# Substitutions in a nanobody against a RidA family protein

The target is a RidA family protein from Pseudomonadota: MSTTLRKIGGSARFSAIASHGGQVHLAGQVSQLKDGDIIAQSDDVFAKVDALLAEAGTDRGQIISVQVWLSDMGDYAGFNQAWDSWVSGIAPPTRVCVEARLAQPFYKVELLVIAAAPVEALAG

The starting nanobody, numbered sequentially along its chain: EVQLVESGGGLVQPGRSLTLSCAASGFFSRIKLVGWYRQAPGKQRELVAAIFGEKTNYADSVKGRFTISRDNAKNSIYLQMNSLRPEDTALYYCAAFSLSLLIFYWGQGTQVTVSS

Predicted complex (target, then binder):
């Protein structure tokens, strides 16, 4: 098991990916689709999560847990529609889904993802 | 800030080959993660192939048939598609992902239709 803490991407404020001990932690993901409904924003966020997992050498089948924030719980059914498509064909991760005011008024959804990765995948 | 334009789509017969090209502009040389996605009508957009540095990743459904490549000198990304099947019919999007901005850049898409 790797003891090396690795941090990749992001800005001066936060890293996009941090990995240690067989776990990969992603920065919270939101969508820049200002006019997108919950399904469009969710699909955009899922694609960003998939890209970050690939960067870290893993994939959505290895996700351990997802924390979901919705700006409006009225979007719960629409979010689940997009979610069910995204996790189709895998054993889904653990999940919590709650309401919160997000950093920009147009964000409808934010995901915080933790995934597993084999040590050799994280090396390169 | 990164602009992507796909080309090379069309109607082809099953078993034939097609090469998709994606011309990029802007800060393309700084983007480490690039790829091709596809979306069939009524389906979720799915990853087809991606490049990160020297590593490539392919969807299981296209492994051994499709090859992604990148030419930084020409600011281009390519997808060689061999042994095409009707289930490969989709709108194909070139994509680049900024790890620093956490933003996808997408092209408009190029249609690939595989039918006899």
């Amino acid at each position: 098991m790797s003891t090396t803490l690795r941090k990749i991407g992001g800005s001066a404020r936060f890293s996009a990916i941090a990995s240690h001990g067989g776990q990969v932690h992603l920065a919270g993901q939101v969508s820049q689709l200002k006019d997108g409904d919950i399904i469009a924003q969710s699909d955009d966020v899922f694609a960003k999560v998939d890209a970050l997992l690939a960067e870290a050498g893993t994939d959505r089948g290895q996700i351990i847990s997802v924390q979901v924030w919705l700006s409006d719980m009225g979007d719960y059914a629409g979010f689940n529609q997009a979610w069910d498509s995204w996790v189709s064909g895998i054993a889904p991760p653990t999940r919590v889904c709650v309401e919160a005011r997000l950093a920009q008024p147009f964000y409808k959804v934010e995901l915080l993802v933790i995934a597993a990765a084999p040590v050799e995948a994280l090396a390169g | 800030e990164v602009q992507l334009v796909e080309s090379g789509g069309g109607l082809v017969q099953p078993g034939r080959s097609l090469t998709l090209s994606c011309a990029a502009s802007g800060f393309f040389s700084r983007i480490k993660l690039v790829g091709w996605y596809r979306q069939a009508p009524g389906k979720q957009r799915e990853l087809v192939a991606a490049i990160f540095g020297e590593k490539t990743n392919y969807a299981d459904s296209v492994k051994g048939r499709f090859t992604i490549s990148r030419d930084n000198a020409k600011n281009s990304i390519y997808l060689q598609m061999n042994s095409l099947r009707p289930e490969d019919t989709a709108l194909y999007y070139c994509a680049a992902f900024s790890l620093s901005l956490l933003i996808f850049y997408w092209g408009q898409g190029t249609q690939v239709t595989v039918s006899s």

Every structure and binding effect here is computed rather than measured.

## Round 1: L99W/S100P

Q: What does L99W/S100P, in the binder's CDR3, do to the interaction with the target?

A: It is predicted to loosen it, so the start remains the running best. Binder L99 makes a backbone hydrogen bond with target G10 and rests against target E55, while binder S100 only grazes the target. The variant cannot be placed reliably. Tryptophan's bulk or proline's rigidity may disturb the loop, but neither is tested alone.

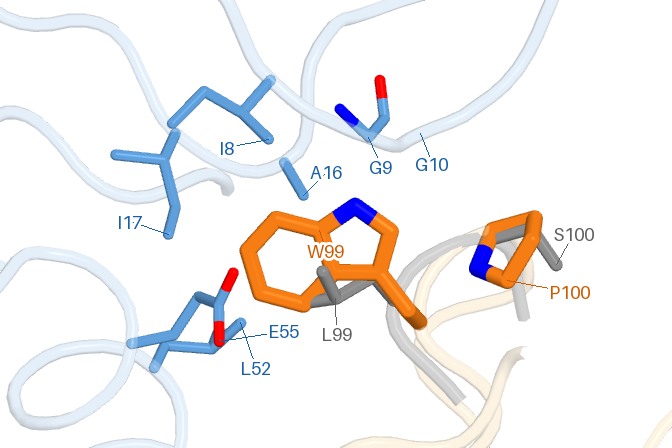
L99W/S100P near target G9, G10, L52 and E55, with old side chains gray, new ones orange and target residues blue. Throughout, dashed lines are the polar contacts of just the one model drawn; the description keeps to bonds found in a majority of the models.

## Round 2: F97D

Q: With F97D in CDR3, does the binder become less sticky toward the target?

A: Yes, less sticky, by prediction. Binder F97 lies against K48, A51 and L52 on a target helix. The variant has no dependable modelled position, but a short, charged aspartate probably suits this largely nonpolar patch poorly, even with a lysine nearby.

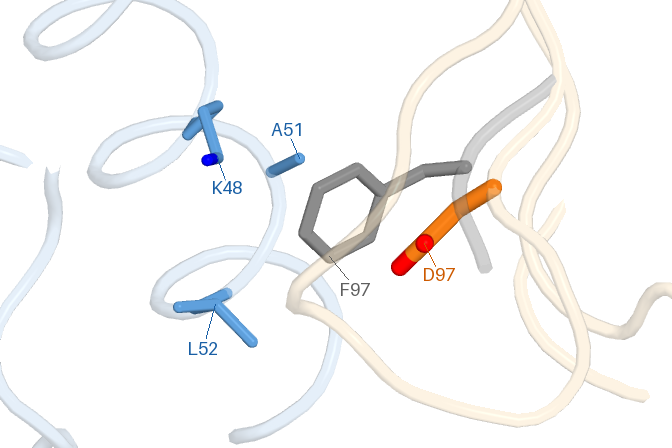
F97D laid onto the earlier design's pose, beside target K48, A51 and L52.

## Round 3: L102F

Q: Does L102F, also in CDR3, reduce the binder's affinity?

A: Yes, it reduces the predicted affinity. Binder L102 nestles among target F14, A16 and L52, and its backbone hydrogen-bonds to target K48. Where the variant sits is uncertain, so we can only infer that the ring is too large for this space.

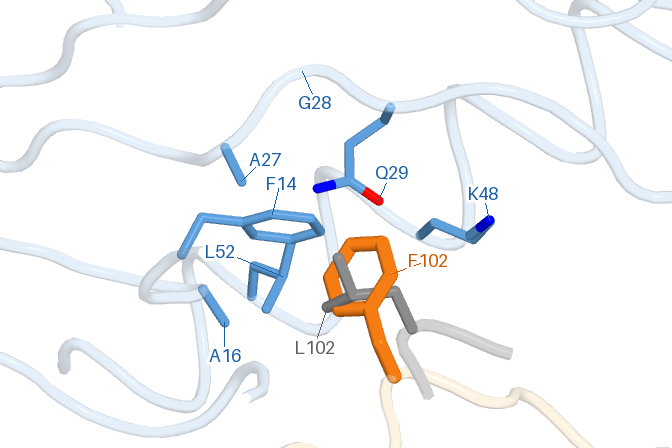
L102F laid onto the earlier design's pose, among target F14, A16, K48 and L52.

## Round 4: F104M

Q: What does F104M, further along CDR3, do to the interaction?

A: It is predicted to tighten it greatly, and the variant becomes the running best. Binder F104 touches target A47, K48 and A51, whereas methionine keeps only K48. The binder's framework now engages: Y37 meets target A47 and hydrogen-bonds to its backbone, and W106 hydrogen-bonds to target D44. A slimmer, flexible side chain may let the framework settle against the helix, outweighing the contacts that binder L99 and L102 lose with target E55 and L52, respectively.

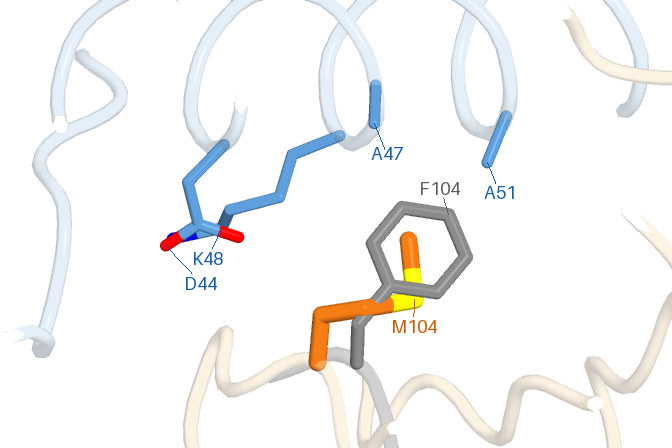
F104M beside target D44, A47, K48 and A51.

## Round 5: K32R/L33Y

Q: With K32R/L33Y in CDR1, does the binder become less sticky?

A: No, it is predicted to become much stickier, and both substitutions join the running best. Binder K32 has no lasting partner, but R32 forms a salt bridge with target E55. Binder Y33 keeps leucine's contact with target A51 and also reaches A54.

Elsewhere, binder F52 gains target A54, binder L99 regains E55, binder Q44 trades target W86 for A82, and binder Y37 loses its hydrogen bond. Charge pairing and wider coverage of the helix could each help, and this round cannot separate them.

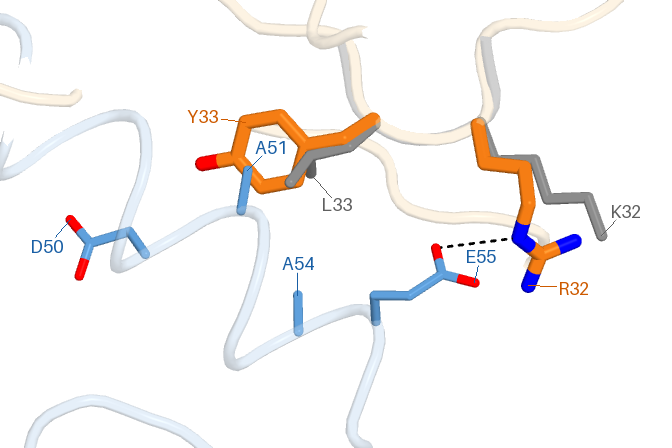
K32R/L33Y near target A51, A54 and E55, with the old binder laid onto the new pose.

## Round 6: F97M

Q: Does F97M reduce the binder's affinity?

A: Yes, the computed affinity falls, so F97 stays. Methionine holds target K48 and L52 but gives up A51. Binder Y33 and L99 lose target A54 and G9, respectively, although binder Q44 gains a hydrogen bond to target S85. Being nonpolar seems insufficient here; the ring's broad face may matter.

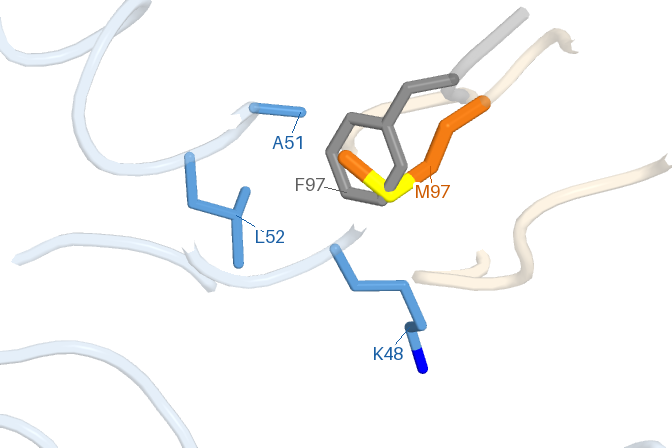
F97M beside target K48, A51 and L52.

## Round 7: S100E

Q: What does S100E do to the interaction?

A: Nothing notable; the modelled interaction holds, and the running best keeps S100. Serine and glutamate both merely brush target G10, so the new charge probably faces solvent.

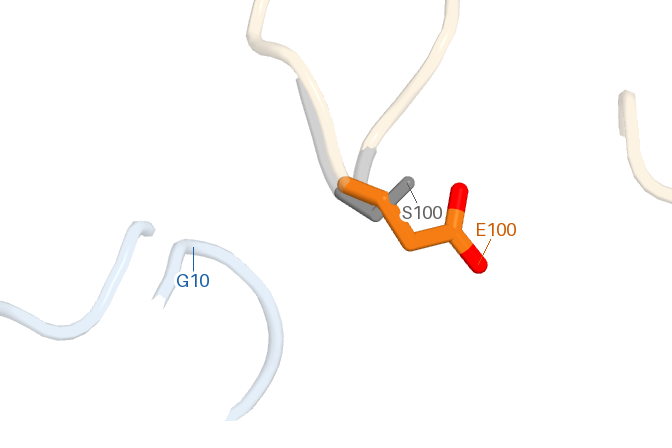
S100E next to target G10.

## Round 8: L102D

Q: With L102D, does the binder become less sticky?

A: Yes, far less sticky in the prediction, and L102 stays. Aspartate keeps the backbone hydrogen bond to target K48 and even adds a salt bridge to it, but abandons target F14, A16 and L52. Hydrogen bonds from binder L99 to target G10 and binder Q44 to target D43 also disappear. The salt bridge apparently cannot repay the cost of putting a charge among nonpolar neighbors.

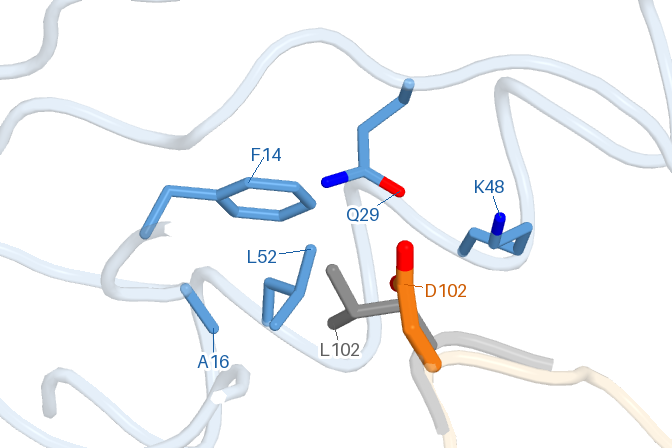
L102D among target F14, A16, K48 and L52.

## Round 9: M104W

Q: Does M104W reduce the binder's affinity?

A: Yes, the predicted affinity drops sharply, so M104 stays. In the running best, methionine touches target A47 and K48. Tryptophan adds target A51 and a hydrogen bond to the A47 backbone, yet binder Y37 loses A47 and binder Q44 loses target D43 and A82. The large ring may gain its own contacts while propping the framework away.

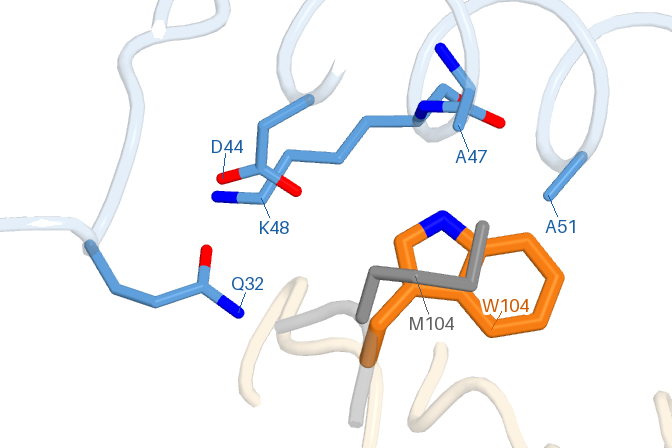
M104W beside target D44, A47, K48 and A51.

## Round 10: L102I

Q: What does L102I do to the interaction?

A: Very little; it is expected to hold, and the running best is unchanged. Isoleucine retains target A16, L52 and the backbone bond to K48, exchanging F14 for G10. A nonpolar side chain of the same size seems to serve equally well.

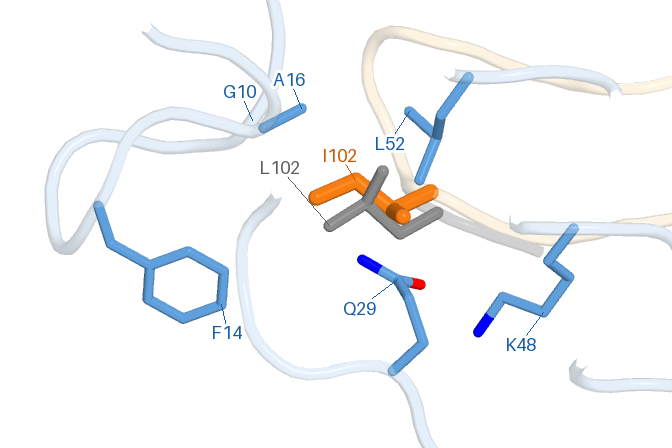
L102I among target G10, F14, A16, K48 and L52.

## Round 11: L99Y

Q: With L99Y, does the binder become less sticky?

A: No, it is predicted to be about as sticky, and L99 stays. Tyrosine preserves the backbone bond to target G10 and the contact with E55. It gains target L52 and a hydrogen bond to the A51 backbone, but leaves G9. Binder R32 adds packing against target E55, while binder Y33 loses A54. The gains and losses plausibly cancel.

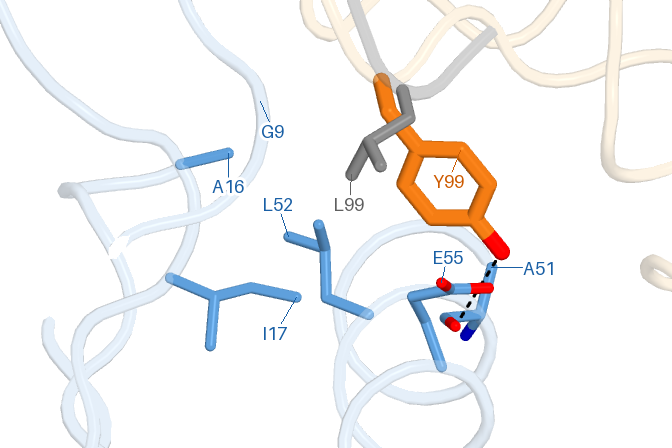
L99Y near target G9, A51, L52 and E55.

## Round 12: L102T

Q: Does L102T reduce the binder's affinity?

A: No, it leaves the computed affinity about as it is, and L102 is retained. Threonine keeps the backbone bond to target K48 but lacks leucine's contacts with F14, A16 and L52. The contacts do not explain why this costs so little. It does suggest that aspartate's trouble is its charge more than the lost packing.

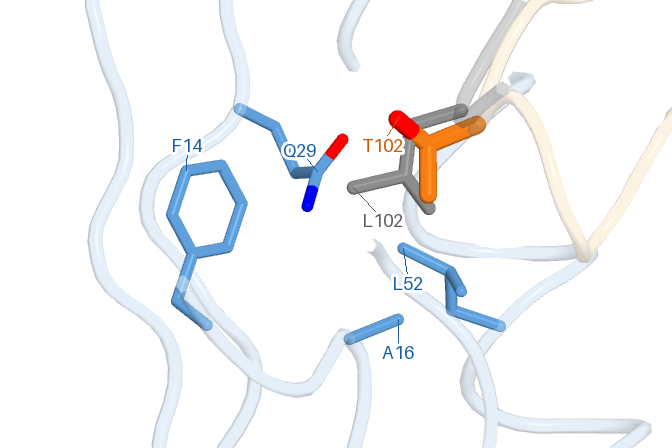
L102T among target F14, A16, Q29 and L52.

## Round 13: L99G

Q: What does L99G do to the interaction?

A: It is predicted to loosen it greatly, so L99 stays. Leucine lies against target G9 and E55 while its backbone bonds to G10, and the glycine variant finds no trustworthy placement. Glycine could make the same bond in principle, but losing the side chain probably removes packing and leaves the loop too mobile.

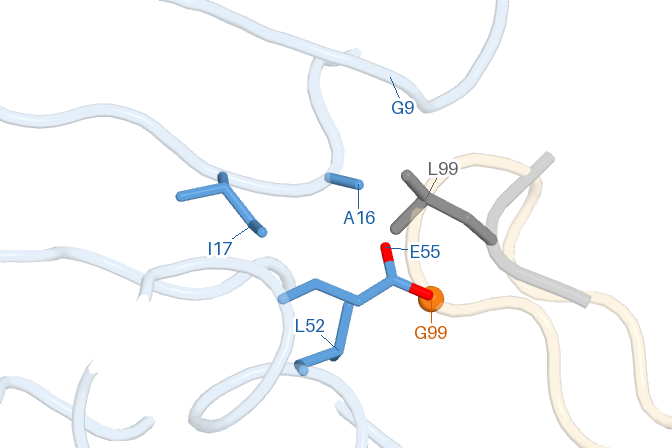
L99G near target G9, A16, L52 and E55.

## Round 14: S100M

Q: With S100M, does the binder become less sticky?

A: No, about equally sticky as modelled, and S100 remains. Serine skims target G10, and methionine only skims G9, G10 and S11. As with glutamate, a longer side chain seems to find little to hold.

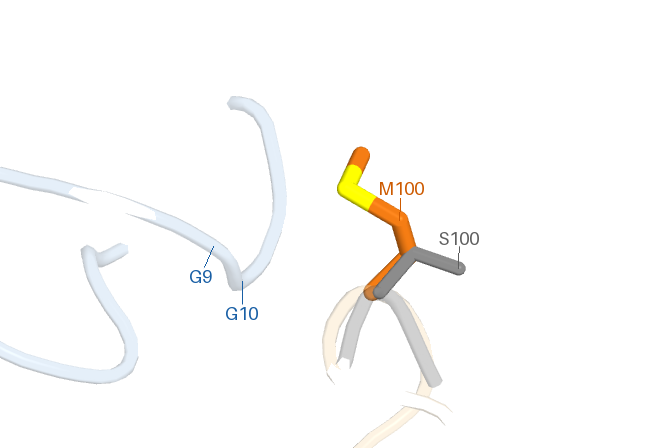
S100M next to target G9 and G10.

## Round 15: F52N

Q: Does F52N, in CDR2, reduce the binder's affinity?

A: No, it raises the predicted affinity, giving a new running best. Binder F52 leans on target A54 and E55. Asparagine still touches A54 and adds hydrogen bonds to its backbone and to E55, while binder R32 gains packing against E55. A small amide appears to satisfy polar groups that a phenyl ring can only cover.

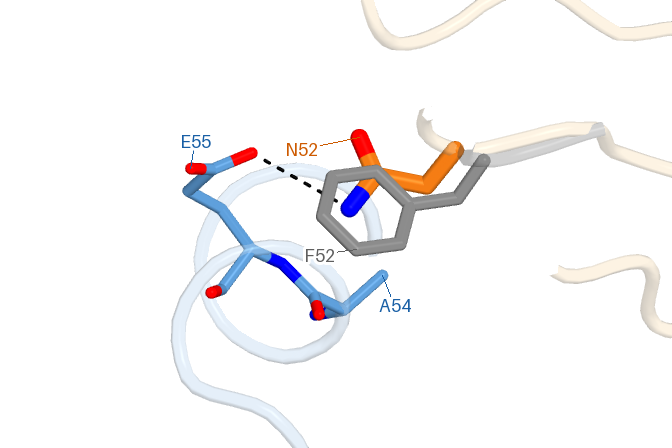
F52N beside target A54 and E55.

## Round 16: F97I

Q: What does F97I do to the interaction?

A: It loosens the modelled interaction severely, and F97 stays. Isoleucine touches the same target K48, A51 and L52, though binder Q44 loses target S85 and binder L99 loses target G9. These changes hardly explain so large a drop. Perhaps a branched side chain cannot reproduce the fit of a flat ring.

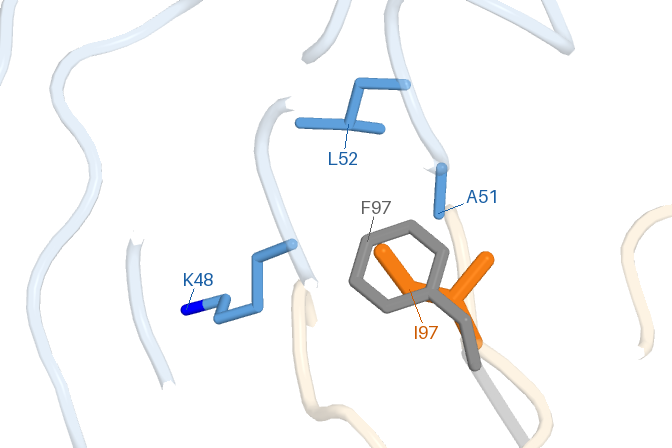
F97I beside target K48, A51 and L52.

## Round 17: R32L/N52Q

Q: With R32L/N52Q, does the binder become less sticky?

A: Yes, it is expected to be far less sticky, and neither substitution is kept. Binder L32 loses arginine's salt bridge to target E55 and finds no stable partner. Binder Q52 still touches target A54 and bonds to E55, but its other hydrogen bond moves from the A54 backbone to that of A51. Binder Y33 loses A54, and binder Q44 its bond to target D43. The missing charge is a plausible cause, but the longer amide may contribute.

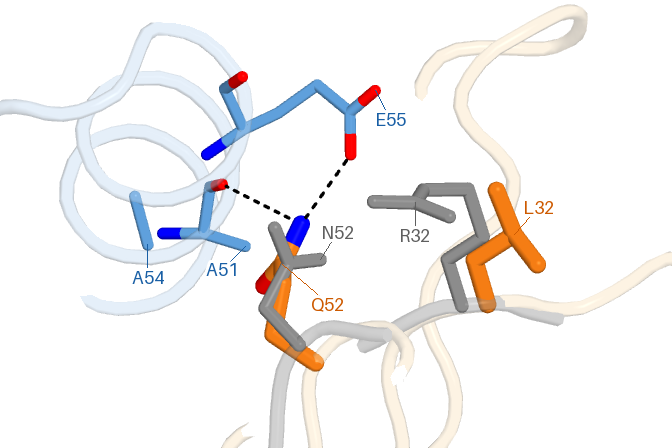
R32L/N52Q near target A51, A54 and E55.

## Round 18: M104F

Q: Does M104F, which restores the starting residue, reduce the binder's affinity?

A: Yes, it greatly reduces the predicted affinity, so M104 stays. Phenylalanine adds target A51 to A47 and K48, but binder Y33 loses target A54, and binder Q44 loses target D43 and S85. As with tryptophan, a ring here seems to compromise the fit elsewhere.

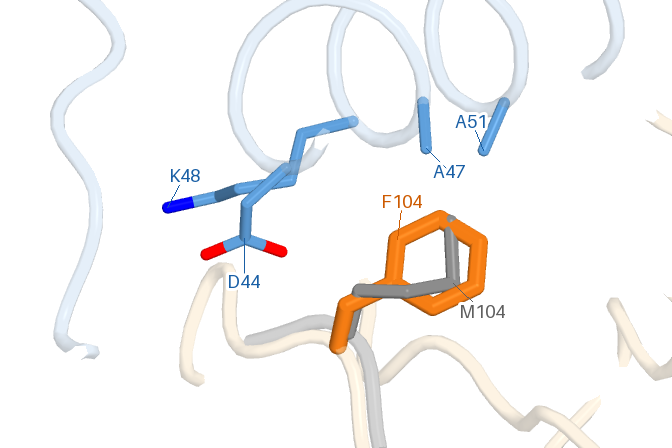
M104F beside target D44, A47, K48 and A51.

## Round 19: R32K

Q: What does R32K, another return to a starting residue, do to the interaction?

A: Nothing notable is predicted, and the running best keeps R32. Lysine now makes the same salt bridge and packing contact with target E55, so either positive side chain seems adequate. This hints that L33Y supplies much of the gain in round 5, although binder position 52 has also changed since then.

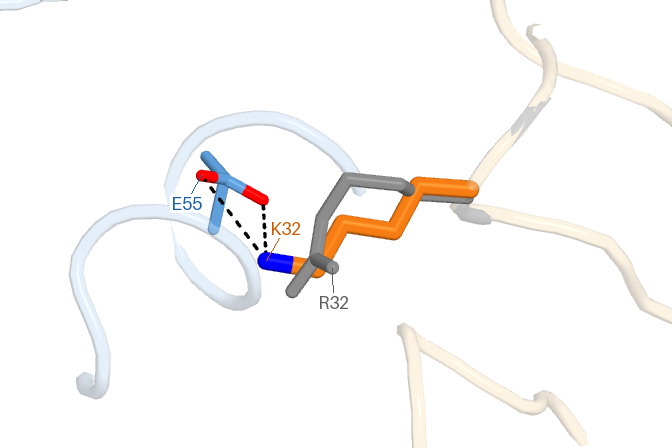
R32K next to target E55.

## What this target wants from a binder

The overall best carries K32R/L33Y/F52N/F104M and is predicted to bind far better than the start, with a confidently modelled interface: EVQLVESGGGLVQPGRSLTLSCAASGFFSRIRYVGWYRQAPGKQRELVAAINGEKTNYADSVKGRFTISRDNAKNSIYLQMNSLRPEDTALYYCAAFSLSLLIMYWGQGTQVTVSS

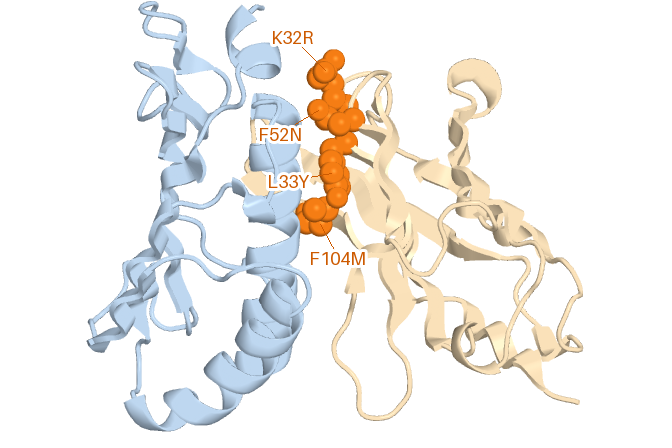
The whole final complex, with the target pale blue, the binder pale orange and side chains that differ from the start as orange spheres.

The predictions favor a binder that fits along the target's helical surface from D43 to E55. Over target K48, A51 and L52, they prefer phenylalanine at binder position 97, with binder Y33 covering target A51 and A54. Around target E55 they favor polar partners: asparagine at binder position 52 and arginine or lysine at 32. At binder position 104 they favor flexible methionine, probably because it lets framework residues Y37, Q44 and W106 reach the target.

The binder's CDR3 also holds on through its backbone, at 99 to target G10 and at 102 to target K48. Leucine or tyrosine serves at 99, and a modest, uncharged leucine, isoleucine or threonine at 102. Position 100 accepts serine, glutamate or methionine alike.

On the binder, the predictions disfavor aromatic rings at 104, phenylalanine or aspartate at 102, glycine at 99, and aspartate, methionine or isoleucine at 97, as well as the pairs L99W/S100P and R32L/N52Q. They favor judging a side chain by the whole interface, since an extra local contact can come with larger losses elsewhere.